# Minibinder mutations against a YbaK domain protein

The target was a YbaK/aminoacyl-tRNA synthetase-associated domain-containing protein.

Target sequence: MFYVSEIRTTEPGSFKSPLQKKVYQVLGELKVPYKRVDTDEAITMEDCVLINRRLDMDMVKTLFLCNKKKTLFYLFITTDNKPFDTKKFCEQLNIPRVSFAPKELFEEILETKIGAATVYSVLHDWDKTIQVIFDKDVADTEYYGCSDGTTTGYMKVKTEDILNKILPYSKHKYKIIDI

Starting binder sequence: MNYKLLAQMNREFLDTIEKAKKDPDPAYLDNFQVKLMSYMIQFPEEDADNLLYYAEQLDDLIQGEETELTYDEVAEKVQEYYDKYQQLYEESLQ

The predicted pose of the binder on its target:
């Protein structure tokens, strides 16, 4: 049976990674309210359904993309129910072709495992390597559901706090596209 | 472990390879890669790493880049994973 904890509004008692620790440190510093759960390792789509139900949210889909030279990186945040088309993505941004970032660069730059991609990786992106792109449907939704940088911790926050507190704190700008 | 799902993922990968070989349109691979990334944790770690590498090879093939593997070699490797998980699934029914 897949475990999902009761809803919590305080940080975990211990952290599984430096990124997870940084996430809760910054949320506390910026006074961003959140509802979170601890879980077993989330492996299946059914596991994600149980998490979404407990937090009353629709967790975003977070894709990590790069240019051919692997010198520019894009974190695209969209809804789970949309197909993705790199050609359409690039046309909307007026940029050259992108591909999915290789696993090694994904894990190095985002500081997460594949499966735990999260906007919070910007908190450790000192050189602003990551360009953050939101699907309009995500940006227009009141609540934002995501991983806390692990596959065992998930949260709901207000979308406006991601856009207006987290991203400016990390000195990252963002773009919104309609695809 | 859901062997039926893992076999189905590799069947979809094989279908994607065949479509791309006939018509190298990145759209075929884009949608498969989103799905593969979503299900990757369900594979044993070594298998997931190899399948990601094969997907990267396919992306380069579609773009017309020189690669270590041809379309047929990528298909052969993915077929081995399909056969592995299909056999495990069938054994699980006994």
């Amino acid at each position: 049976m897949f475990y999902v904890s009761e809803i919590r509004t305080t940080e975990p008692g211990s952290f599984k990674s430096p990124l997870q620790k940084k996430v809760y440190q910054v949320l506390g510093e910026l006074k961003v309210p959140y509802k979170r759960v601890d879980t077993d390792e989330a492996i299946t789509m059914e596991d994600c359904v149980l998490i979404n139900r407990r937090l009353d949210m629709d967790m975003v889909k977070t894709l990590f993309l790069c240019n051919k030279k692997k010198t520019l990186f894009y974190l695209f945040i969209t809804t789970d129910n949309k197909p993705f088309d790199t050609k359409k993505f690039c046309e909307q941004l007026n940029i050259p072709r992108v591909s999915f970032a290789p696993k090694e660069l994904f894990e190095e730059i985002l500081e997460t495992k594949i499966g735990a991609a999260t906007v919070y990786s910007v908190l450790h992106d000192w050189d602003k390597t990551i360009q953050v792109i939101f699907d309009k449907d995500v940006a227009d939704t009141e609540y934002y559901g995501c991983s806390d940088g692990t596959t065992t911790g998930y949260m709901k926050v207000k979308t406006e706090d991601i856009l207006n507190k987290i991203l400016p704190y990390s000195k990252h700008k963002y773009k919104i596209i309609d695809i | 472990m859901n062997y039926k799902l893992l076999a189905q993922m590799n069947r979809e990968f094989l279908d994607t390879i065949e479509k791309a070989k006939k018509d190298p349109d990145p759209a075929y691979l884009d949608n498969f890669q989103v799905k593969l990334m979503s299900y990757m944790i369900q594979f044993p770690e070594e298998d997931a790493d190899n399948l990601l590498y094969y997907a990267e090879q396919l992306d380069d093939l579609i773009q017309g880049e020189e690669t270590e593997l041809t379309y047929d070699e990528v298909a052969e490797k993915v077929q081995e994973y399909y056969d592995k998980y299909q056999q495990l699934y069938e054994e699980s029914l006994q």

Every structure and binding outcome described here was computed, not measured.

## The binder's second helix and its neighbors

The first trial put tyrosine in place of the binder's Gln33, and predicted affinity was lower. Both side chains lay against the target's Phe100, so the ring found no new partner, while binder Asp30 loosened its contact with target Thr86. The design stayed as it was.

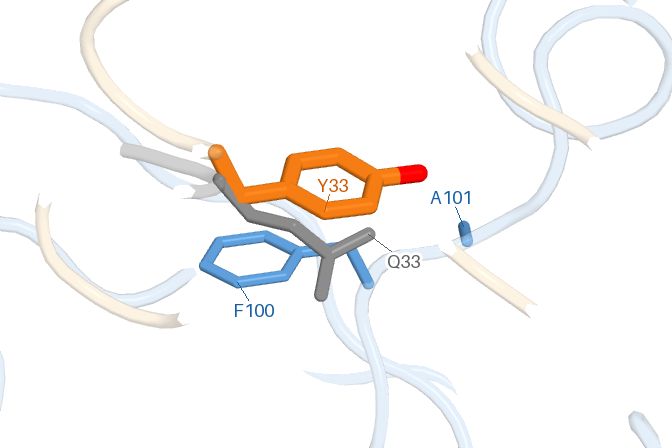
Tyrosine (orange) in place of Gln33 (gray), with target Phe100 and Ala101 (blue). Only one of the repeated predictions is pictured each time, with dashes for its possible hydrogen bonds; some don't hold up in repeat predictions, and the text doesn't count them.

With histidine in place of Gln42 and phenylalanine in place of Asp49, modelled affinity turned out far lower. Gln42 had hydrogen-bonded to the backbone of target Ile43, and Asp49, on the third helix, had formed a salt bridge with target Lys103. Phenylalanine cannot pair with that charge, but the variant could not be placed reliably, leaving the cause uncertain.

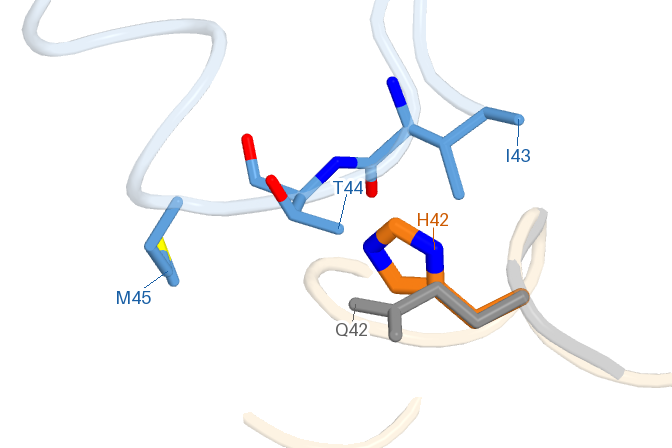
Histidine in place of Gln42, overlaid on the earlier pose near target Ile43, Thr44 and Met45.

The predicted effect of lysine in place of Met37, with valine in place of Ile41, was strongly negative. Met37 had rested against the target's Phe106 and Ile114, and Ile41 against its Glu41 and Ile43. No dependable complex emerged. A charge among hydrophobic residues or a shortened side chain could each have been costly.

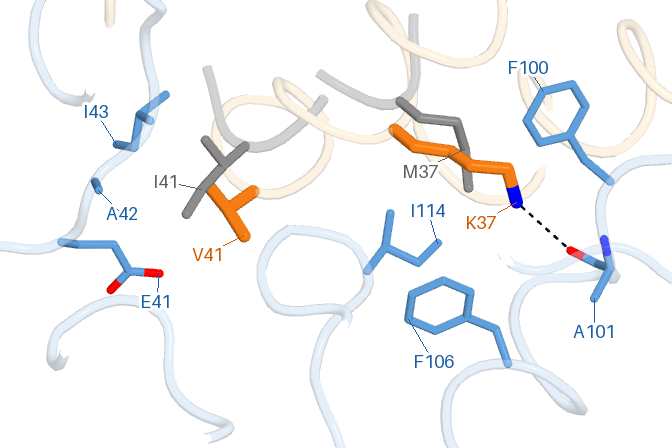
Lysine in place of Met37 and valine in place of Ile41, near target Glu41, Ile43, Phe106 and Ile114.

For alanine in place of Pro24 and phenylalanine in place of Gln33, computed binding deteriorated. Loop position 24 had no lasting target contact either way, and Phe33 simply kept the contact with target Phe100. Together with the tyrosine result, this suggested that an aromatic ring suited position 33 less well than glutamine.

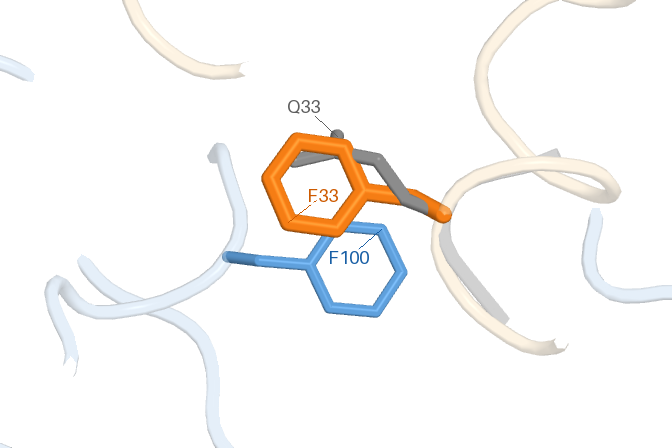
Phenylalanine in place of Gln33, beside target Phe100.

Once aspartate was in place of Asn31 and glutamate in place of Gln42, predicted affinity fell. The original amides had hydrogen-bonded to the target backbone at Phe84 and Ile43, respectively. Both bonds disappeared, and Asp31 only grazed the target. Unlike amides, carboxylates cannot donate hydrogen bonds, which may explain the loss.

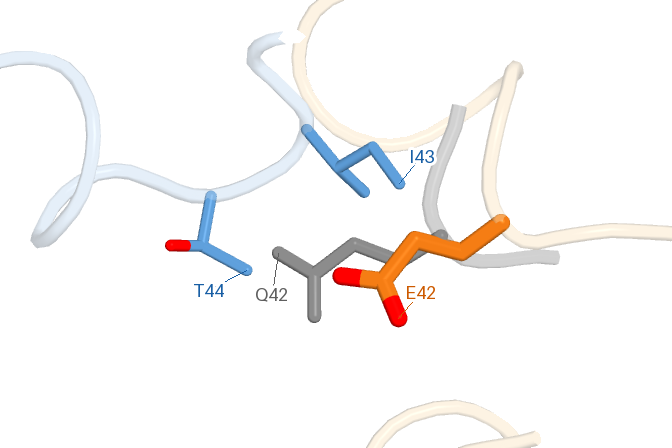
Glutamate in place of Gln42, near target Ile43 and Thr44.

## Around the target's Phe84 and Arg97 to Lys103

Modelled affinity following phenylalanine in place of Leu52 and leucine in place of Glu65 turned out much lower. Leu52, on the third helix, had leaned on target Lys103, and Glu65, in the following loop, had paired with target Lys68. The variant's position was uncertain, so added bulk and lost charge could not be told apart as causes.

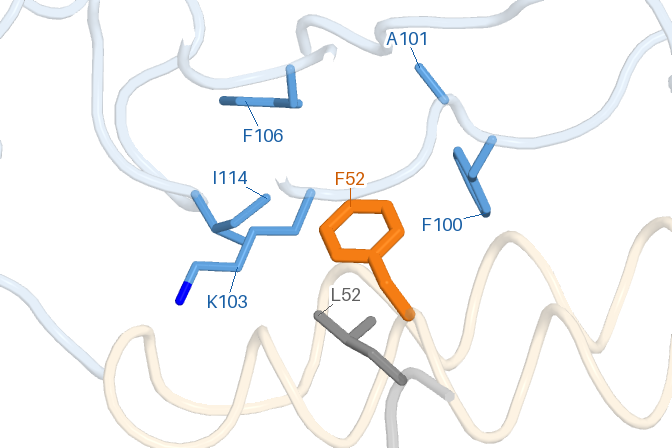
Phenylalanine in place of Leu52, near target Phe100, Lys103 and Phe106.

The predicted effect of methionine in place of Asp30 was roughly neutral. Aspartate had hydrogen-bonded to target Thr86, although it sat near the like charge of target Asp85. Methionine instead touched the target's Phe84, Val98, Ser99 and Phe100, apparently trading polar bonds for comparable hydrophobic contact. The starting sequence remained the best design so far.

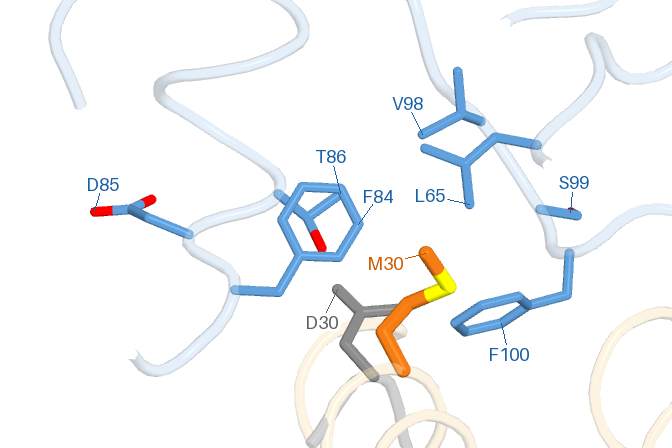
Methionine in place of Asp30, among target Phe84, Thr86, Val98 and Phe100.

With leucine in place of Asn31 and phenylalanine in place of Asp59, computed binding deteriorated sharply. Asn31 had bonded to the backbone of target Phe84, and Asp59 to target Ser99. Neither replacement side chain can make such hydrogen bonds, a plausible reason why no trustworthy arrangement was found.

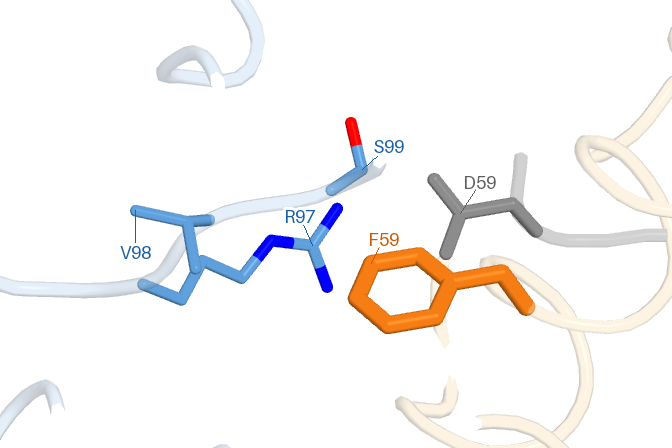
Phenylalanine in place of Asp59, near target Arg97, Val98 and Ser99.

Once tryptophan was in place of Gln63, predicted affinity was higher. Both residues lay against target Arg97, but a broad indole ring can cover more of an arginine and attract its positive charge, which may explain the gain. Elsewhere, binder Pro26 reached target Lys87 and the backbone bond made by binder Asn31 faded. This became the best design so far.

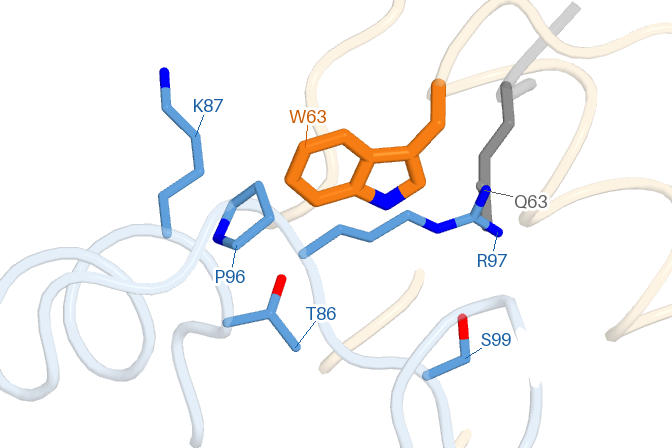
Tryptophan in place of Gln63, near target Thr86, Pro96 and Arg97.

Modelled affinity following valine in place of Pro26 and glycine in place of Asp30 turned out lower. Valine preserved the contact with target Lys87, but glycine gave up the hydrogen bonds to target Thr86. Unlike methionine, it offered no side chain in exchange, and glycine also tends to destabilize helices. Position 30 was the likelier cause, though it was not isolated.

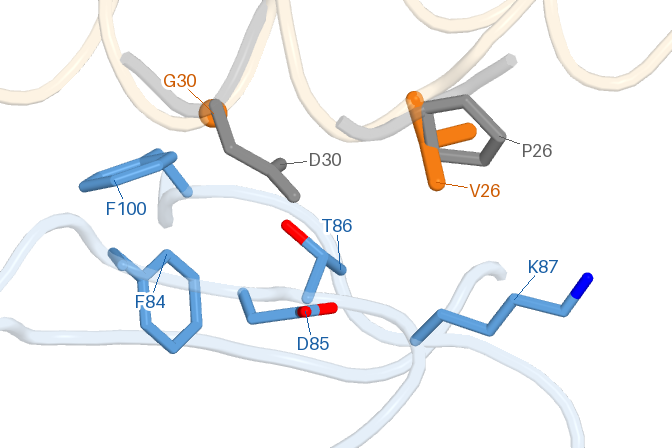
Valine in place of Pro26 and glycine in place of Asp30, near target Phe84, Thr86 and Lys87.

## The first helix and the target's hydrophobic patch

The predicted effect of threonine in place of Asn10 was essentially neutral. Neither residue, on the binder's first helix, made sustained contact with the target. The mutation was not kept.

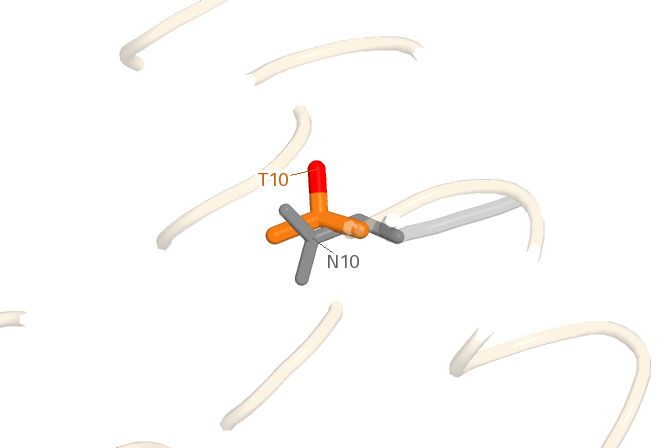
Threonine in place of Asn10, with no target residue close enough to show.

For glutamine in place of Met37 and asparagine in place of Gln42, computed binding improved. Gln37 touched the target's Phe100 and Ile114, as methionine had. Gln42 had by now lost its hydrogen bond to the backbone of target Ile43, and the shorter asparagine restored it. This trial alone could not divide the credit. Both mutations joined Trp63 in the best design so far.

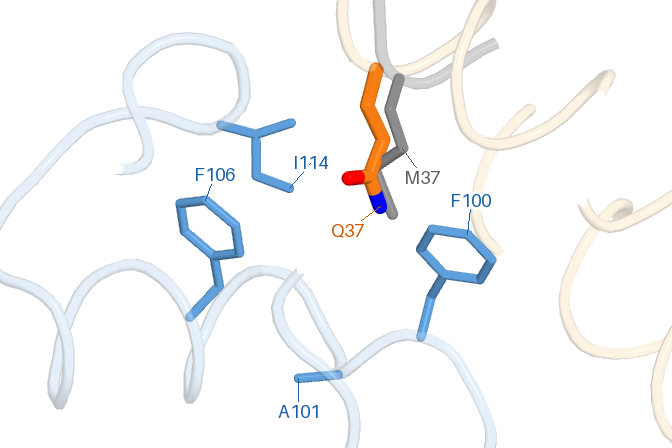
Glutamine in place of Met37, near target Phe100, Phe106 and Ile114.

## The second and third helices, from target Phe84 to Ile114

Once glutamine was in place of Asp30 and lysine in place of Trp63, predicted affinity was far lower. Gln30 kept the hydrogen bonds to target Thr86 and removed the like-charge pairing with target Asp85. Lys63, however, set a positive charge beside target Arg97 where the ring had been, making it the more plausible liability.

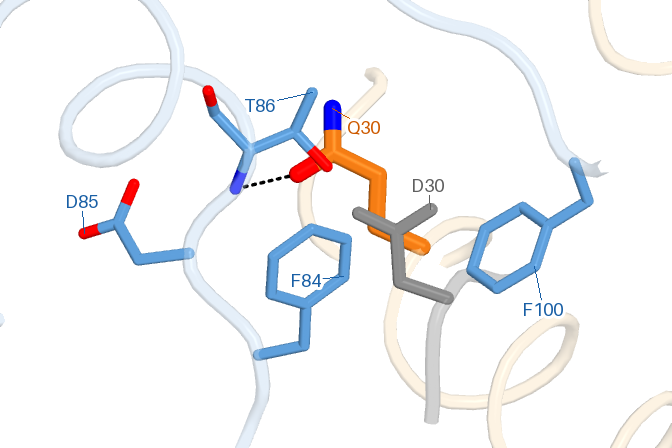
Glutamine in place of Asp30, near target Phe84, Asp85 and Thr86.

Modelled affinity following arginine in place of Val34 and tyrosine in place of Asp59 dropped steeply. Val34 had nestled among the target's Lys61, Leu63 and Phe100, a setting probably ill suited to a long, positive side chain. Asp59 had been bonding with target Ser99 and, by this stage, Arg97. With no credible complex to inspect, either mutation could have been responsible.

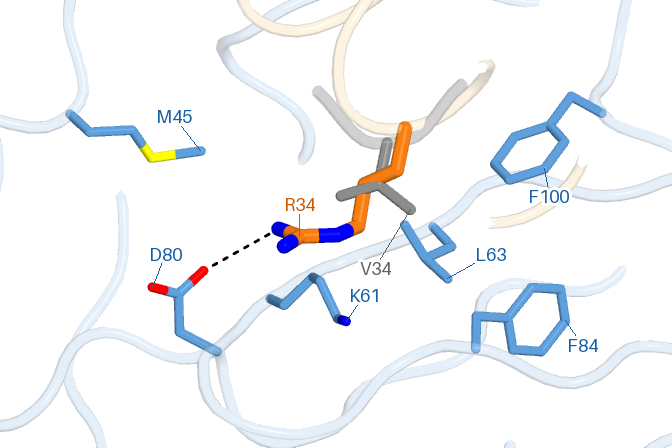
Arginine in place of Val34, near target Lys61, Leu63 and Phe100.

The predicted effect of tyrosine in place of Asn31, with aspartate in place of Trp63, was strongly negative. Asp63 formed salt bridges with the target's Lys68 and Arg97, but Tyr31 lost touch with its Pro83 and Phe84. The new charge pairs apparently could not make up for losing the ring, the backbone hydrogen bond, or both.

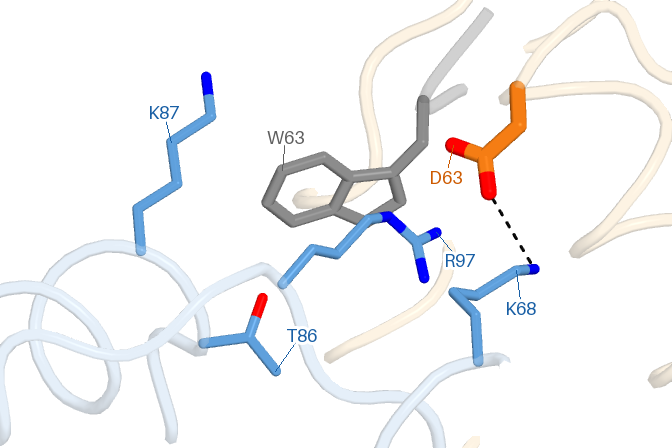
Aspartate in place of Trp63, near target Lys68 and Arg97.

With threonine in place of Asn10 and methionine back in place of Gln37, computed binding deteriorated greatly. Thr10 again stayed clear of the target, and Met37 touched target Phe100 and Ile114 just as glutamine had. Since Thr10 had been neutral earlier, the result pointed to Gln37 as important, although its contacts did not show why.

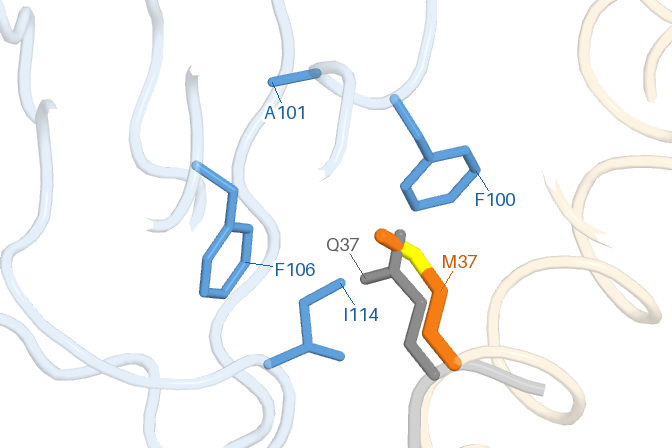
Methionine in place of Gln37, near target Phe100, Phe106 and Ile114.

Once isoleucine was in place of Asp59, predicted affinity was far lower. The salt bridge with target Arg97 and hydrogen bond with target Ser99 vanished, and isoleucine merely brushed the surface. This single mutation suggested that losing the aspartate had also contributed to the results with phenylalanine and tyrosine there.

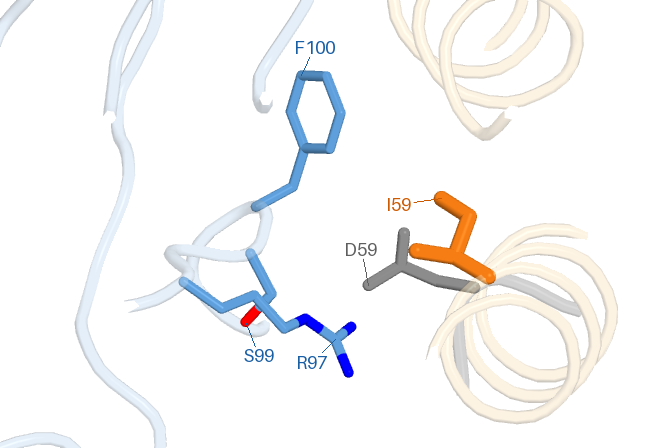
Isoleucine in place of Asp59, near target Arg97, Ser99 and Phe100.

## The whole interface

The best design overall carried glutamine in place of Met37, asparagine in place of Gln42 and tryptophan in place of Gln63. It was predicted to bind far better than the start, with a confidently modelled interface.

Final binder sequence: MNYKLLAQMNREFLDTIEKAKKDPDPAYLDNFQVKLQSYMINFPEEDADNLLYYAEQLDDLIWGEETELTYDEVAEKVQEYYDKYQQLYEESLQ

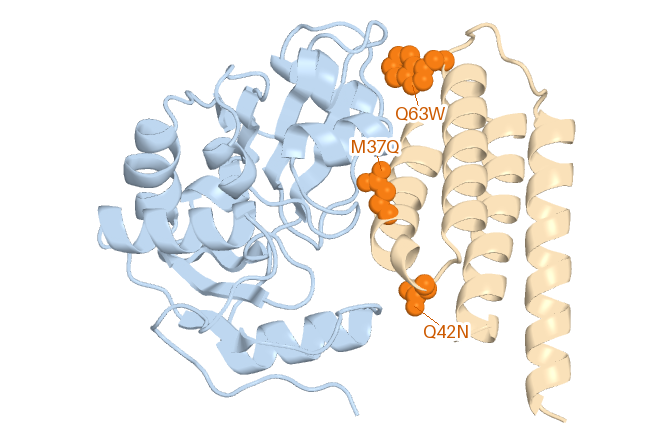
The final complex, with the target pale blue, the binder pale orange and the mutated side chains as orange spheres.

The predictions favored a binder that surrounded target Arg97 with an aromatic ring at position 63 and acidic side chains, most clearly Asp59. Binder Asp60 and Glu65 also paired with that arginine, while Glu45 and Asp49 paired with target Lys103.

On the second helix, they favored compact Val34 and uncharged Gln33 and Gln37 against target Phe100, with Tyr39, Met40 and Ile41 covering the target's Ile43, Met45 and Ile114. Amides at binder positions 31 and 42 reached the target backbone, and position 30 accepted either aspartate or methionine.

The predictions argued against aromatic rings at position 33, hydrophobic replacements for Asp59 and a return to methionine at 37. Less certainly, because these came in paired mutations, they disfavored positive charges at 34, 37 or 63, glycine at 30, and loss of the amides at 31 and 42.